Q: What surface of the target does the antibody cover?

A: A mostly helical face of an antibiotic biosynthesis monooxygenase from Ilumatobacter sp., rich in alanine and bordered by charged side chains. All structures and binding outcomes here are computed, not measured.

Q: These are the starting sequences.

Target: MAADQPIIIIGHIDVDPADRDTVVAATADLQRSTREDEPGCLTYTIAADPADPGRIQIVEMWADAATLEAHFQHPNFAATGAAMRAVQRLGGSAMKYRVDATAQVRGPDGGATATFPEG

Antibody Fv: VH: DVQLQESGPSLVKPSQTLSLTCSVTGDSVATGIWSWIRKFPGNRLEYMGYVILRGEADYNPSLKSRISITRDTSKNQYYLDLNSVTTEDTATYYCANFYLNYWGQGTLVTVSA VL: DIVLTQSPATLSVTPGNSVSLSCRASQSVYTNLHWYQQKSHESPRLLIKAASKRASGIPSRFSGSGSGTDFTLSINSVETEDFGMYFCQQMSSTSFTFGGGTKLEIK

Computed backbone of the complex, before any changes:
Amino acid sequence: MAADQPIIIIGHIDVDPADRDTVVAATADLQRSTREDEPGCLTYTIAADPADPGRIQIVEMWADAATLEAHFQHPNFAATGAAMRAVQRLGGSAMKYRVDATAQVRGPDGGATATFPEG
Amino acid sequence: DVQLQESGPSLVKPSQTLSLTCSVTGDSVATGIWSWIRKFPGNRLEYMGYVILRGEADYNPSLKSRISITRDTSKNQYYLDLNSVTTEDTATYYCANFYLNYWGQGTLVTVSA
Amino acid sequence: DIVLTQSPATLSVTPGNSVSLSCRASQSVYTNLHWYQQKSHESPRLLIKAASKRASGIPSRFSGSGSGTDFTLSINSVETEDFGMYFCQQMSSTSFTFGGGTKLEIK
Repeated sequence: MAADQPIIIIGHIDVDPADRDTVVAATADLQRSTREDEPGCLTYTIAADPADPGRIQIVEMWADAATLEAHFQHPNFAATGAAMRAVQRLGGSAMKYRVDATAQVRGPDGGATATFPEG
Repeated sequence: DVQLQESGPSLVKPSQTLSLTCSVTGDSVATGIWSWIRKFPGNRLEYMGYVILRGEADYNPSLKSRISITRDTSKNQYYLDLNSVTTEDTATYYCANFYLNYWGQGTLVTVSA
Repeated sequence: DIVLTQSPATLSVTPGNSVSLSCRASQSVYTNLHWYQQKSHESPRLLIKAASKRASGIPSRFSGSGSGTDFTLSINSVETEDFGMYFCQQMSSTSFTFGGGTKLEIK
């Protein structure tokens, strides 16, 4: 089945630093529900960037395109958008990445490696 | 323990505004997502909309021209205003959280001349 | 709007027997389908979330199944406290809708 590649989303949203922690807190229950209730959710985090007071980091991993599409139709996605619209967005972007390989960062000998095992 | 309680008039005349209050205890209105739902005679349920952070709201499109859901975090309350009511708006009105797992007891509002 | 059609409209059952209630969606709602019970003079009570996950405190005789457009609530060995209305409900990014309900009554 060639269509079952995971999808990673990496992105960010920039807001006024005075608003950031309030927005992030408003998404906490939505994040929990996404992880617990949405099939194919492997990673889902919306978090304050400790090095940039106005930045919200977004990291997601979905089992495949179909589960990501189901997420876009889910009320958690819509309500997260509503929370973000409650404050002025100063910038942001999100990119999706189709995963063709996955390996542990540390190999069997415990050393970190950027090399993927031959398959 | 989260509890929700509706309050407001039980009788409203046509063309007036129906205004209801939901009082929340055991959780904070400021940090949650809060809904209104109504049940018509004949057991038909209709989701009306929700309010979230800073008063951002999303409404059932069939009601969007007439509905307003607002909140007052200092009182830990949120509100329903439904304008220009008709007898077809007679229903039991419920407040609830976003995931609809905590509901108020409901309040019957009759729209009648 | 996504229309949810529940069947049957009324279901008569003798306590101790098992029943299945149907909910059909007019388009795919994936697994975003929830089941509620409402007894006379009570507020709705969440039974099943996300098609198959029992809500906290719900007895194991209640179970849900299905995905896409066809969903089932099953009640194994119905008890007298189970009589009342049962609603399915979908939540999507564009709409939240309820089914018309199934009345479960004593035979």

How are residues named?

A: Numbering is sequential along each chain. Antibody residues carry VH or VL, and the rest are the target's. Each variant is compared with the template, the best design so far.

Q: What do VL Thr31Leu and VL Ser93Leu do?

A: VL Thr31 grazes Pro39, while VL Ser93 hydrogen-bonds to the Phe72 and Gln73 backbone. The pair is predicted to diminish binding. The leucines reach Pro39 and Ala78, but those hydrogen bonds vanish, as does one from VL Asn32 to His74. The added nonpolar contact probably cannot repay them.

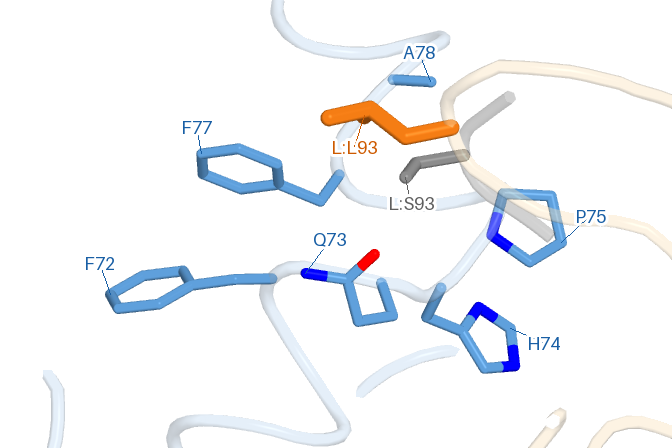
VL Ser93Leu is shown near Gln73 and Ala78, with the old side chain gray, the new one orange and target residues blue. Here and below, any dashes link polar atoms that lie close in one sampled model; the discussion ignores those that don't recur across predictions.

Q: And VH Leu53Tyr with VL Tyr30His and VL Phe96Leu?

A: VH Leu53 lies against Thr22, Val23, Ala26 and Ala86, VL Tyr30 against Ala70 and Gln73, and VL Phe96 against Pro75. The calculation favors this variant, which becomes the template. VH Tyr53 adds Ala83 and a hydrogen bond to Thr22, while VL His30 keeps Ala70 and VL Leu96 keeps Pro75. Fuller coverage of the helices may help, though no substitution is isolated.

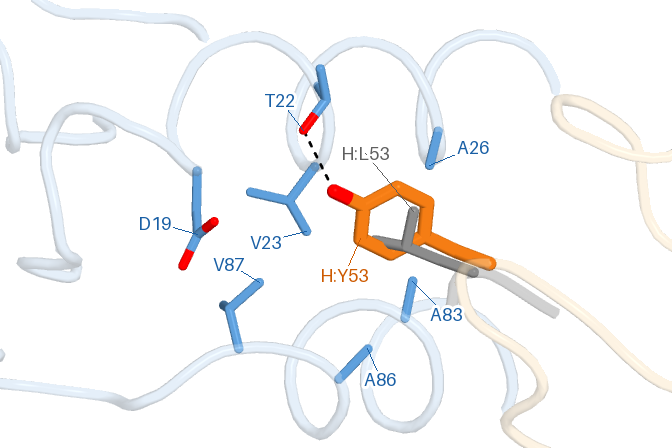
VH Leu53Tyr is shown among Thr22, Val23, Ala83 and Ala86.

Q: What about VH Tyr50Thr and VL Asn32Thr?

A: VH Tyr50 rests on Ala79, and VL Asn32 skims Asp37, Glu38, Pro39 and His74. Together they are strongly disfavored by the calculation. No reliable complex emerges, but threonine may be too short to reach Ala79.

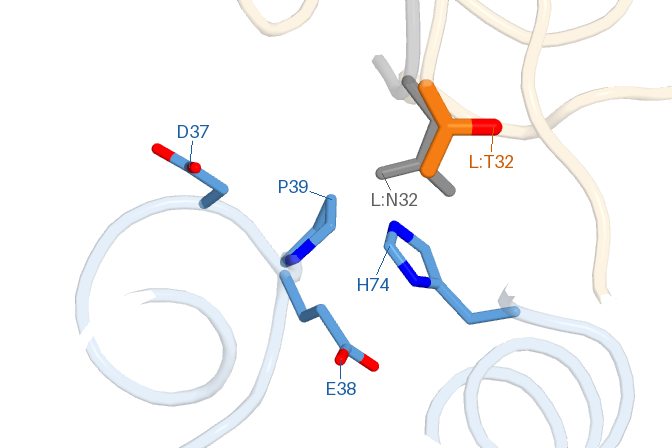
VL Asn32Thr is shown near Asp37, Glu38, Pro39 and His74.

Q: How do VH Ile33Leu, VH Tyr50Trp and VH Glu56Asn fare?

A: The old residues touch Leu30, Ala79 and Arg85 respectively, the last through a salt bridge. Binding is predicted to diminish. VH Leu33 keeps Leu30, VH Trp50 adds Ala82, and VH Asn56 trades the salt bridge for a hydrogen bond to the Ala82 backbone. VH Ile52 loses Ala79 and Ala82, so the larger ring may crowd its neighbor.

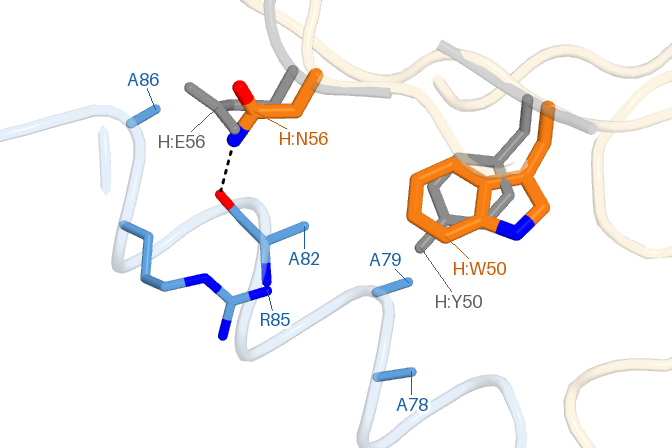
VH Glu56Asn and VH Tyr50Trp are shown beside Ala79, Ala82 and Arg85.

Q: Suppose VH Tyr53Val joins VL Ser92Glu and VL Thr94Ser?

A: VH Tyr53 spans the patch from Thr22 to Ala86, while both VL residues merely brush Gln73 and its neighbors. The set is predicted to diminish binding sharply. VH Val53 retains only Ala26 and Ala83, probably leaving the patch underfilled. The VL replacements stay peripheral, but VL Met91 loses its backbone hydrogen bond to His74.

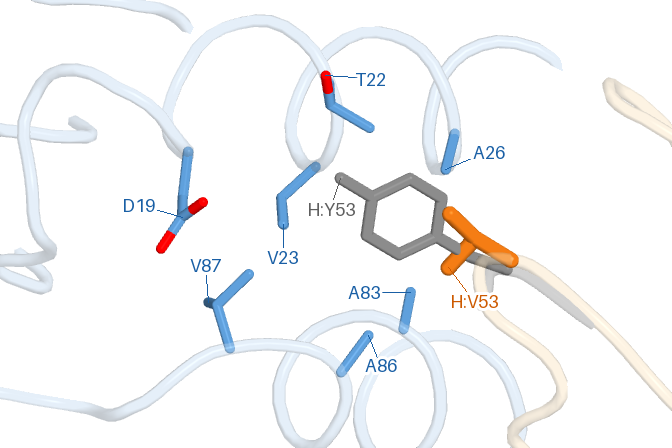
VH Tyr53Val is shown facing Thr22, Ala26, Ala83 and Ala86.

Q: What follows from VH Ile52Lys, VH Phe98Ile and VL Thr94Met?

A: VH Ile52 covers Ala79, Ala82 and Ala83, VH Phe98 covers Leu30, Pro75 and Ala79, and VL Thr94 hardly meets the target. The calculation heavily disfavors the combination and finds no dependable arrangement. Burying lysine against alanines is plausibly costly, as is removing the central aromatic ring.

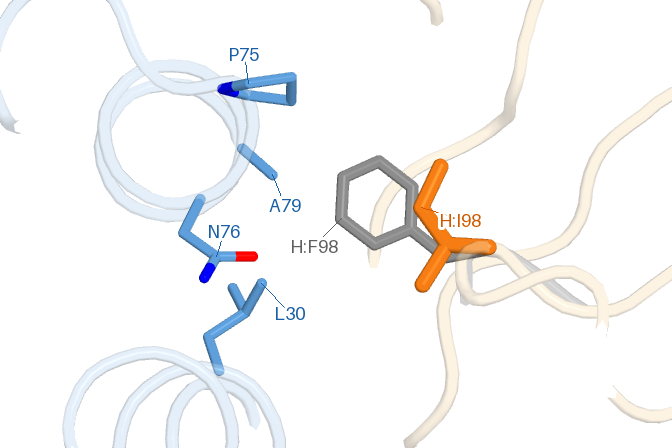
VH Phe98Ile is laid onto the template's pose near Leu30, Pro75 and Ala79.

Q: And VH Tyr53Ile with VH Phe98Trp?

A: The tyrosine hydrogen-bonds to Thr22, and the phenylalanine sits between Leu30, Pro75 and Ala79. This variant is disfavored by the calculation. Both replacements preserve their packing, with the Thr22 bond lost and one gained from VH Trp98 to Asn76. However, VH Ile52 loses Ala79 and VH Tyr99 loses Leu30, suggesting that the bulkier ring displaces its neighbors.

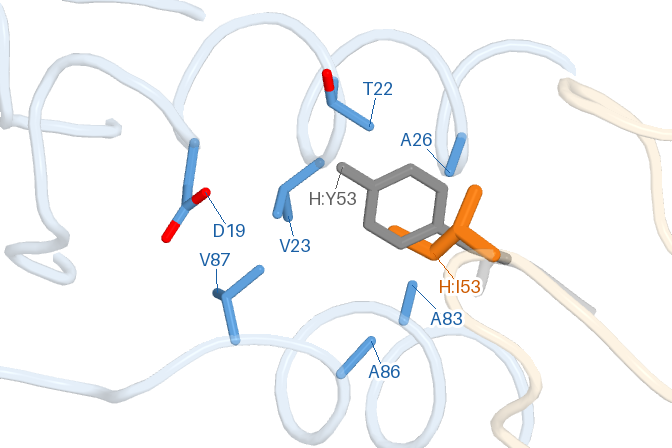
VH Tyr53Ile is shown beside Thr22, Val23 and Ala26.

Q: What happens with VH Tyr50Asp and VH Tyr53Arg?

A: These tyrosines cover Ala79 and the patch around Val23 and Ala86. Their replacement is predicted to diminish binding greatly, and the docking becomes uncertain. Both charges would face largely nonpolar surface, which probably compensates poorly for the water they shed.

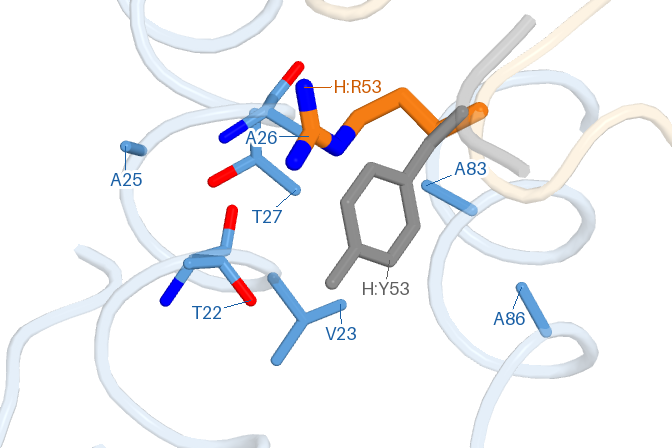
VH Tyr53Arg is overlaid on the template's pose near Val23, Ala26 and Ala86.

Q: How about VH Ile33Phe, VL Thr31Ser and VL Ser93Thr?

A: VH Ile33 meets Leu30. VL Thr31 grazes Pro39, and VL Ser93 in this template only brushes Gln73 and Pro75. The calculation strongly disfavors the variant. There is no trustworthy complex to inspect, though phenylalanine might fit poorly against Leu30.

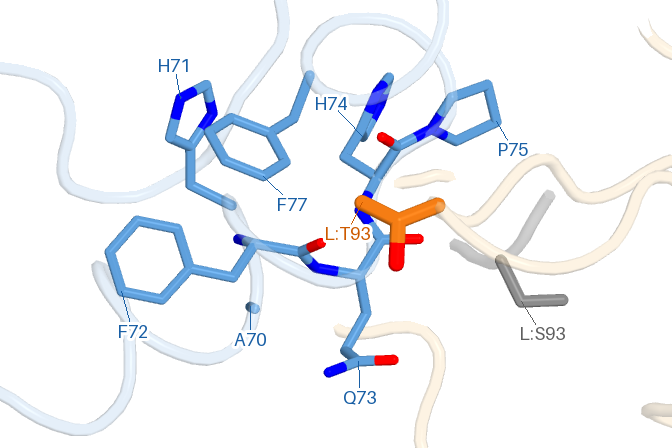
VL Ser93Thr is placed on the template's pose near Gln73 and Pro75.

Q: And VL Ser93Thr with VH Tyr53His and VL Thr31Phe?

A: The VL positions make those same light contacts, while VH Tyr53 packs broadly around Ala26. Binding is predicted to diminish steeply, with no convincing placement. Histidine may be too polar for that patch, although VL Thr93, shared with the previous variant, could also contribute.

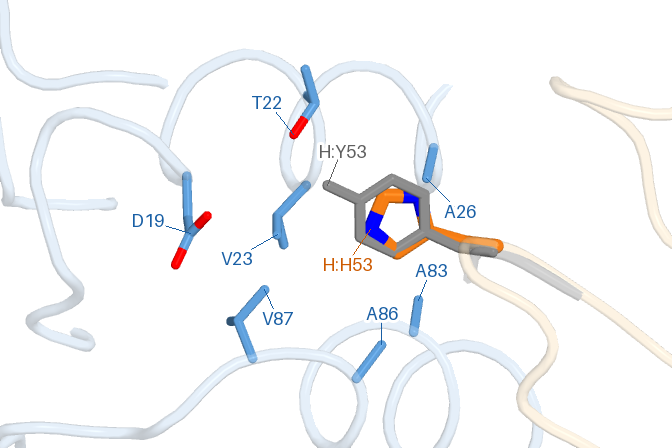
VH Tyr53His is shown near Thr22, Val23 and Ala86.

Q: What do VL Asn32Met and VL Met91His bring?

A: VL Asn32 lies loosely near His74. VL Met91 contacts His74 and Pro75 and makes a backbone hydrogen bond to His74. The pair is heavily disfavored by the calculation. VL Met32 gains His74, but VL His91 keeps only Pro75. VH contacts with Ala79 and Ala83 also disappear, so disturbing this loop may shift the whole antibody.

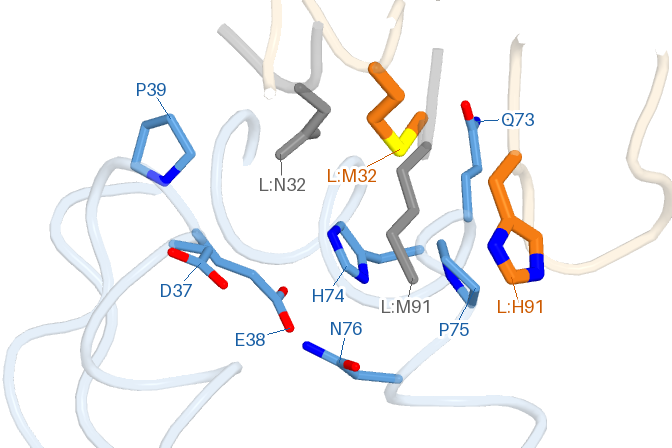
VL Asn32Met and VL Met91His are shown around His74 and Pro75.

Q: What of VH Tyr53Ser, VL Lys49Tyr and VL Met91Gly?

A: VH Tyr53 fills the helical patch, VL Lys49 forms salt bridges with Glu36 and Asp37, and VL Met91 holds His74 and Pro75. These changes are predicted to diminish binding severely, leaving no credible complex. They likely strip packing from separate sites while removing charge pairing.

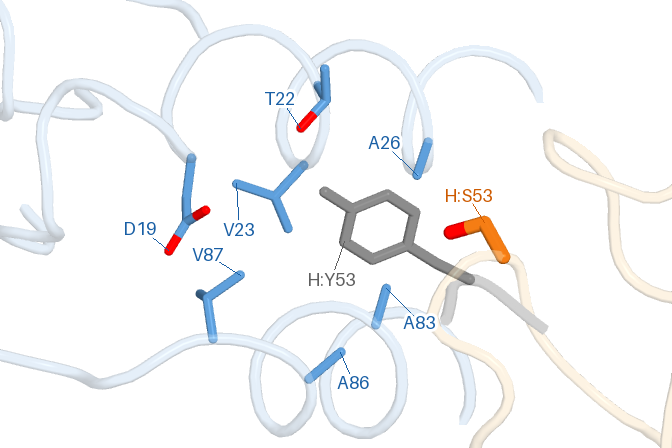
VH Tyr53Ser is laid onto the template's pose near Val23, Ala26 and Ala86.

Q: How do VL His30Tyr and VL Ser93Arg fare?

A: VL His30 touches Ala70, and VL Ser93 skims Gln73 and Pro75. This pair is predicted to boost binding and is carried forward. The restored tyrosine reaches Pro39 as well as Ala70, and the arginine hydrogen-bonds to Gln73. Longer side chains probably engage this rim better, though either could be responsible.

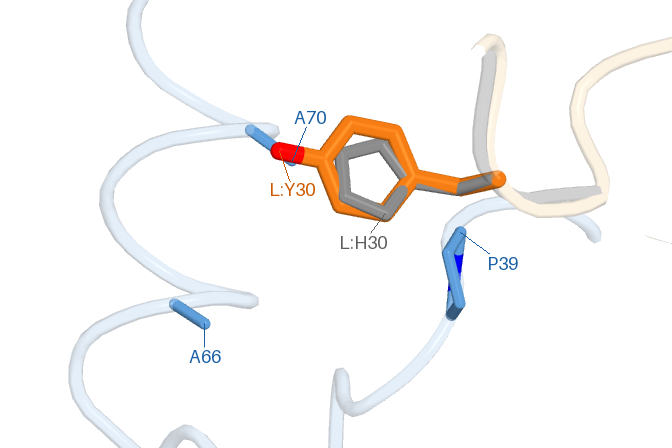
VL His30Tyr is shown beside Pro39, Ala66 and Ala70.

Q: What about VH Asp58Thr, VL Tyr30Gly and VL Ser92Ala?

A: VH Asp58 pairs with Arg85, VL Tyr30 covers Pro39 and Ala70, and VL Ser92 lightly touches the region around Gln73. The calculation strongly disfavors this set and yields no reliable structure. Losing both a salt bridge and a ring may loosen opposite edges of the interface.

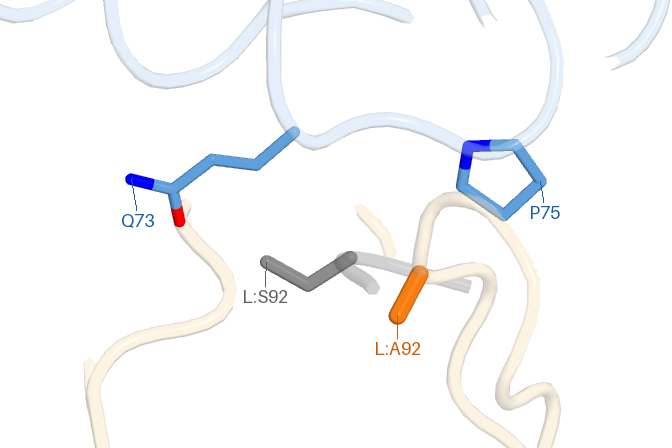
VL Ser92Ala is overlaid on the template's pose near Gln73 and Pro75.

Q: And VH Tyr53Leu, VH Tyr99His and VL Leu96Arg?

A: VH Tyr53 packs broadly and hydrogen-bonds to Thr22 and the Val23 backbone. VH Tyr99 touches Ser33 and bonds to the Asp29 and Leu30 backbone, and VL Leu96 meets Pro75. The variant is favored by the calculation and becomes the template. VH Leu53 covers Thr22, Val23, Ala26 and Ala86, VL Arg96 keeps Pro75, and VH His99 hydrogen-bonds to Ser33 and Asn76. That bridging may explain the gain, and the hydrogen bonds of VH Tyr53 appear dispensable.

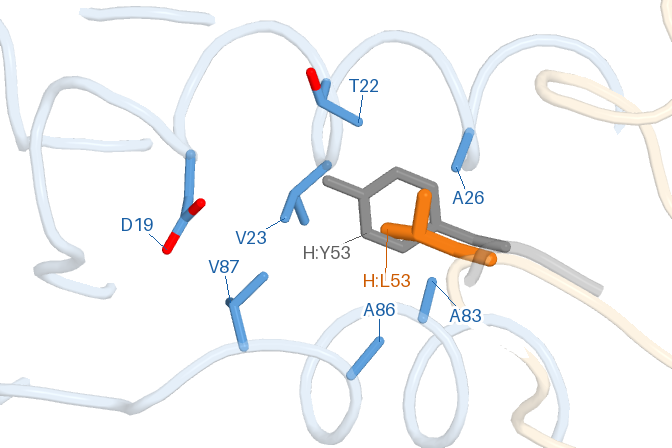
VH Tyr53Leu is shown among Thr22, Val23, Ala26 and Ala86.

Q: What do VH Ile52Leu and VH Asp58Ser do?

A: VH Ile52 rests on Ala82 and Ala83, while VH Asp58 now has no stable target partner. A large drop in binding is predicted. The leucine keeps both alanines and the serine stays unengaged, but neighboring VH residues lose Ala79, Thr22 and Arg85. Altered branching may reposition the loop.

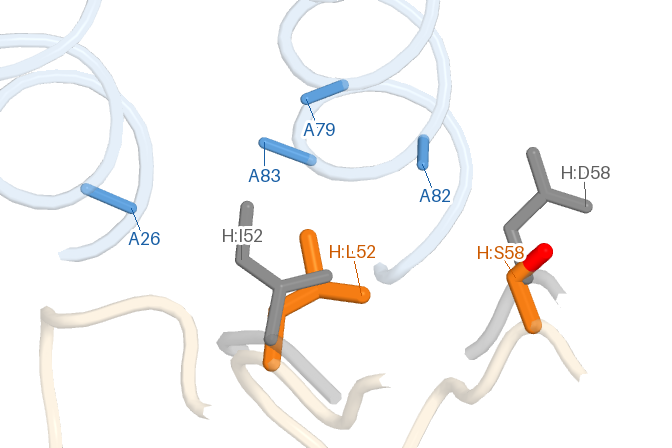
VH Ile52Leu and VH Asp58Ser are shown with Ala79, Ala82 and Ala83.

Q: And VH Ile52Leu with VH Leu53Phe and VL Arg93Ala?

A: The VH pair covers the helices around Ala26 and Ala83, and VL Arg93 hydrogen-bonds to Gln73. This variant is heavily disfavored by the calculation. VH Phe53 exchanges Thr22 for Val87, VL Ala93 holds Gln73 only through backbone, and VH Asp27 approaches the like-charged Asp29. VH Leu52 keeps its alanines, but VH Tyr50 again loses Ala79, which casts suspicion on the shared leucine.

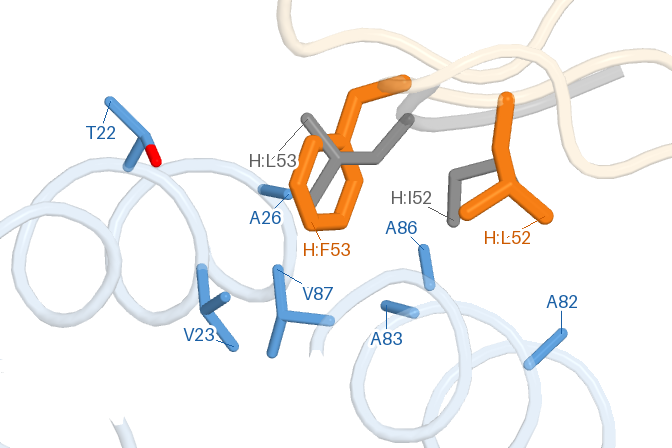
VH Leu53Phe and VH Ile52Leu are shown near Val23, Ala83 and Val87.

Q: What about VH Thr31Pro and VH Tyr50Arg?

A: VH Thr31 grazes Ala25 and Ala26, and VH Tyr50 lies on Ala79. The pair is predicted to diminish binding greatly, with no settled docking. Proline may distort its loop, and arginine would put a charge against alanine.

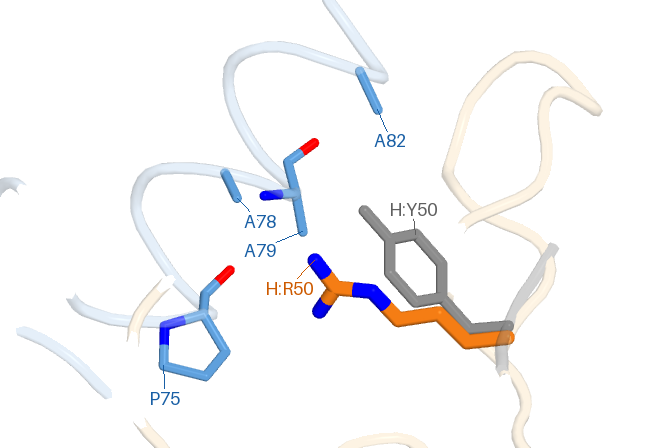
VH Tyr50Arg is placed on the template's pose near Ala78, Ala79 and Ala82.

Q: Which design is best overall?

A: The one differing from the start by VH Tyr99His, VL Ser93Arg and VL Phe96Arg. It is predicted to bind far better, with a confidently modelled interface.

Its sequence is: VH: DVQLQESGPSLVKPSQTLSLTCSVTGDSVATGIWSWIRKFPGNRLEYMGYVILRGEADYNPSLKSRISITRDTSKNQYYLDLNSVTTEDTATYYCANFHLNYWGQGTLVTVSA VL: DIVLTQSPATLSVTPGNSVSLSCRASQSVYTNLHWYQQKSHESPRLLIKAASKRASGIPSRFSGSGSGTDFTLSINSVETEDFGMYFCQQMSRTSRTFGGGTKLEIK

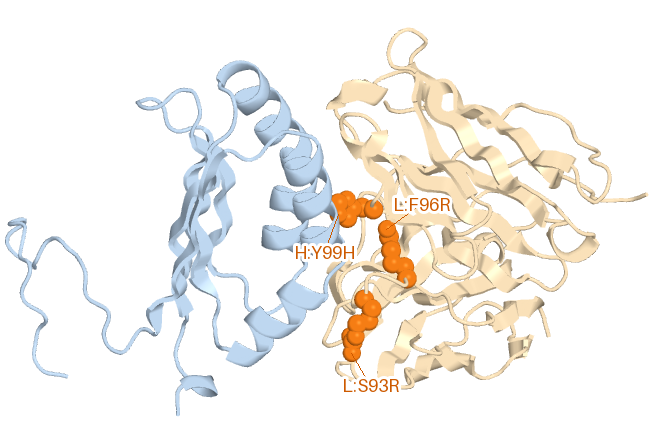
The final complex is shown with the target pale blue, the antibody pale orange and side chains differing from the start as orange spheres.

Q: What does this target want from a binder?

A: The predictions favor a closely fitted nonpolar core: VH Ile33 and VH Phe98 on Leu30, VH Tyr50 on Ala79, VH Ile52 on Ala82 and Ala83, and VL Met91 on His74 and Pro75. VH position 53 suits leucine or tyrosine, spanning Thr22 to Ala86.

Around that core, they favor polar partners: VH His99 for Ser33 and Asn76, VL Arg93 for Gln73, VL Lys49 for Glu36 and Asp37, and the unvaried VH Arg54 for Asp19. VL Tyr30 covers Ala70, and VL Arg96 is accommodated beside Pro75.

They disfavor charges on the alanine patch, shortened anchoring side chains, and enlargement or reshaping at VH positions 33, 50, 52 and 98. Because every variant combines substitutions, each single-position preference remains an inference.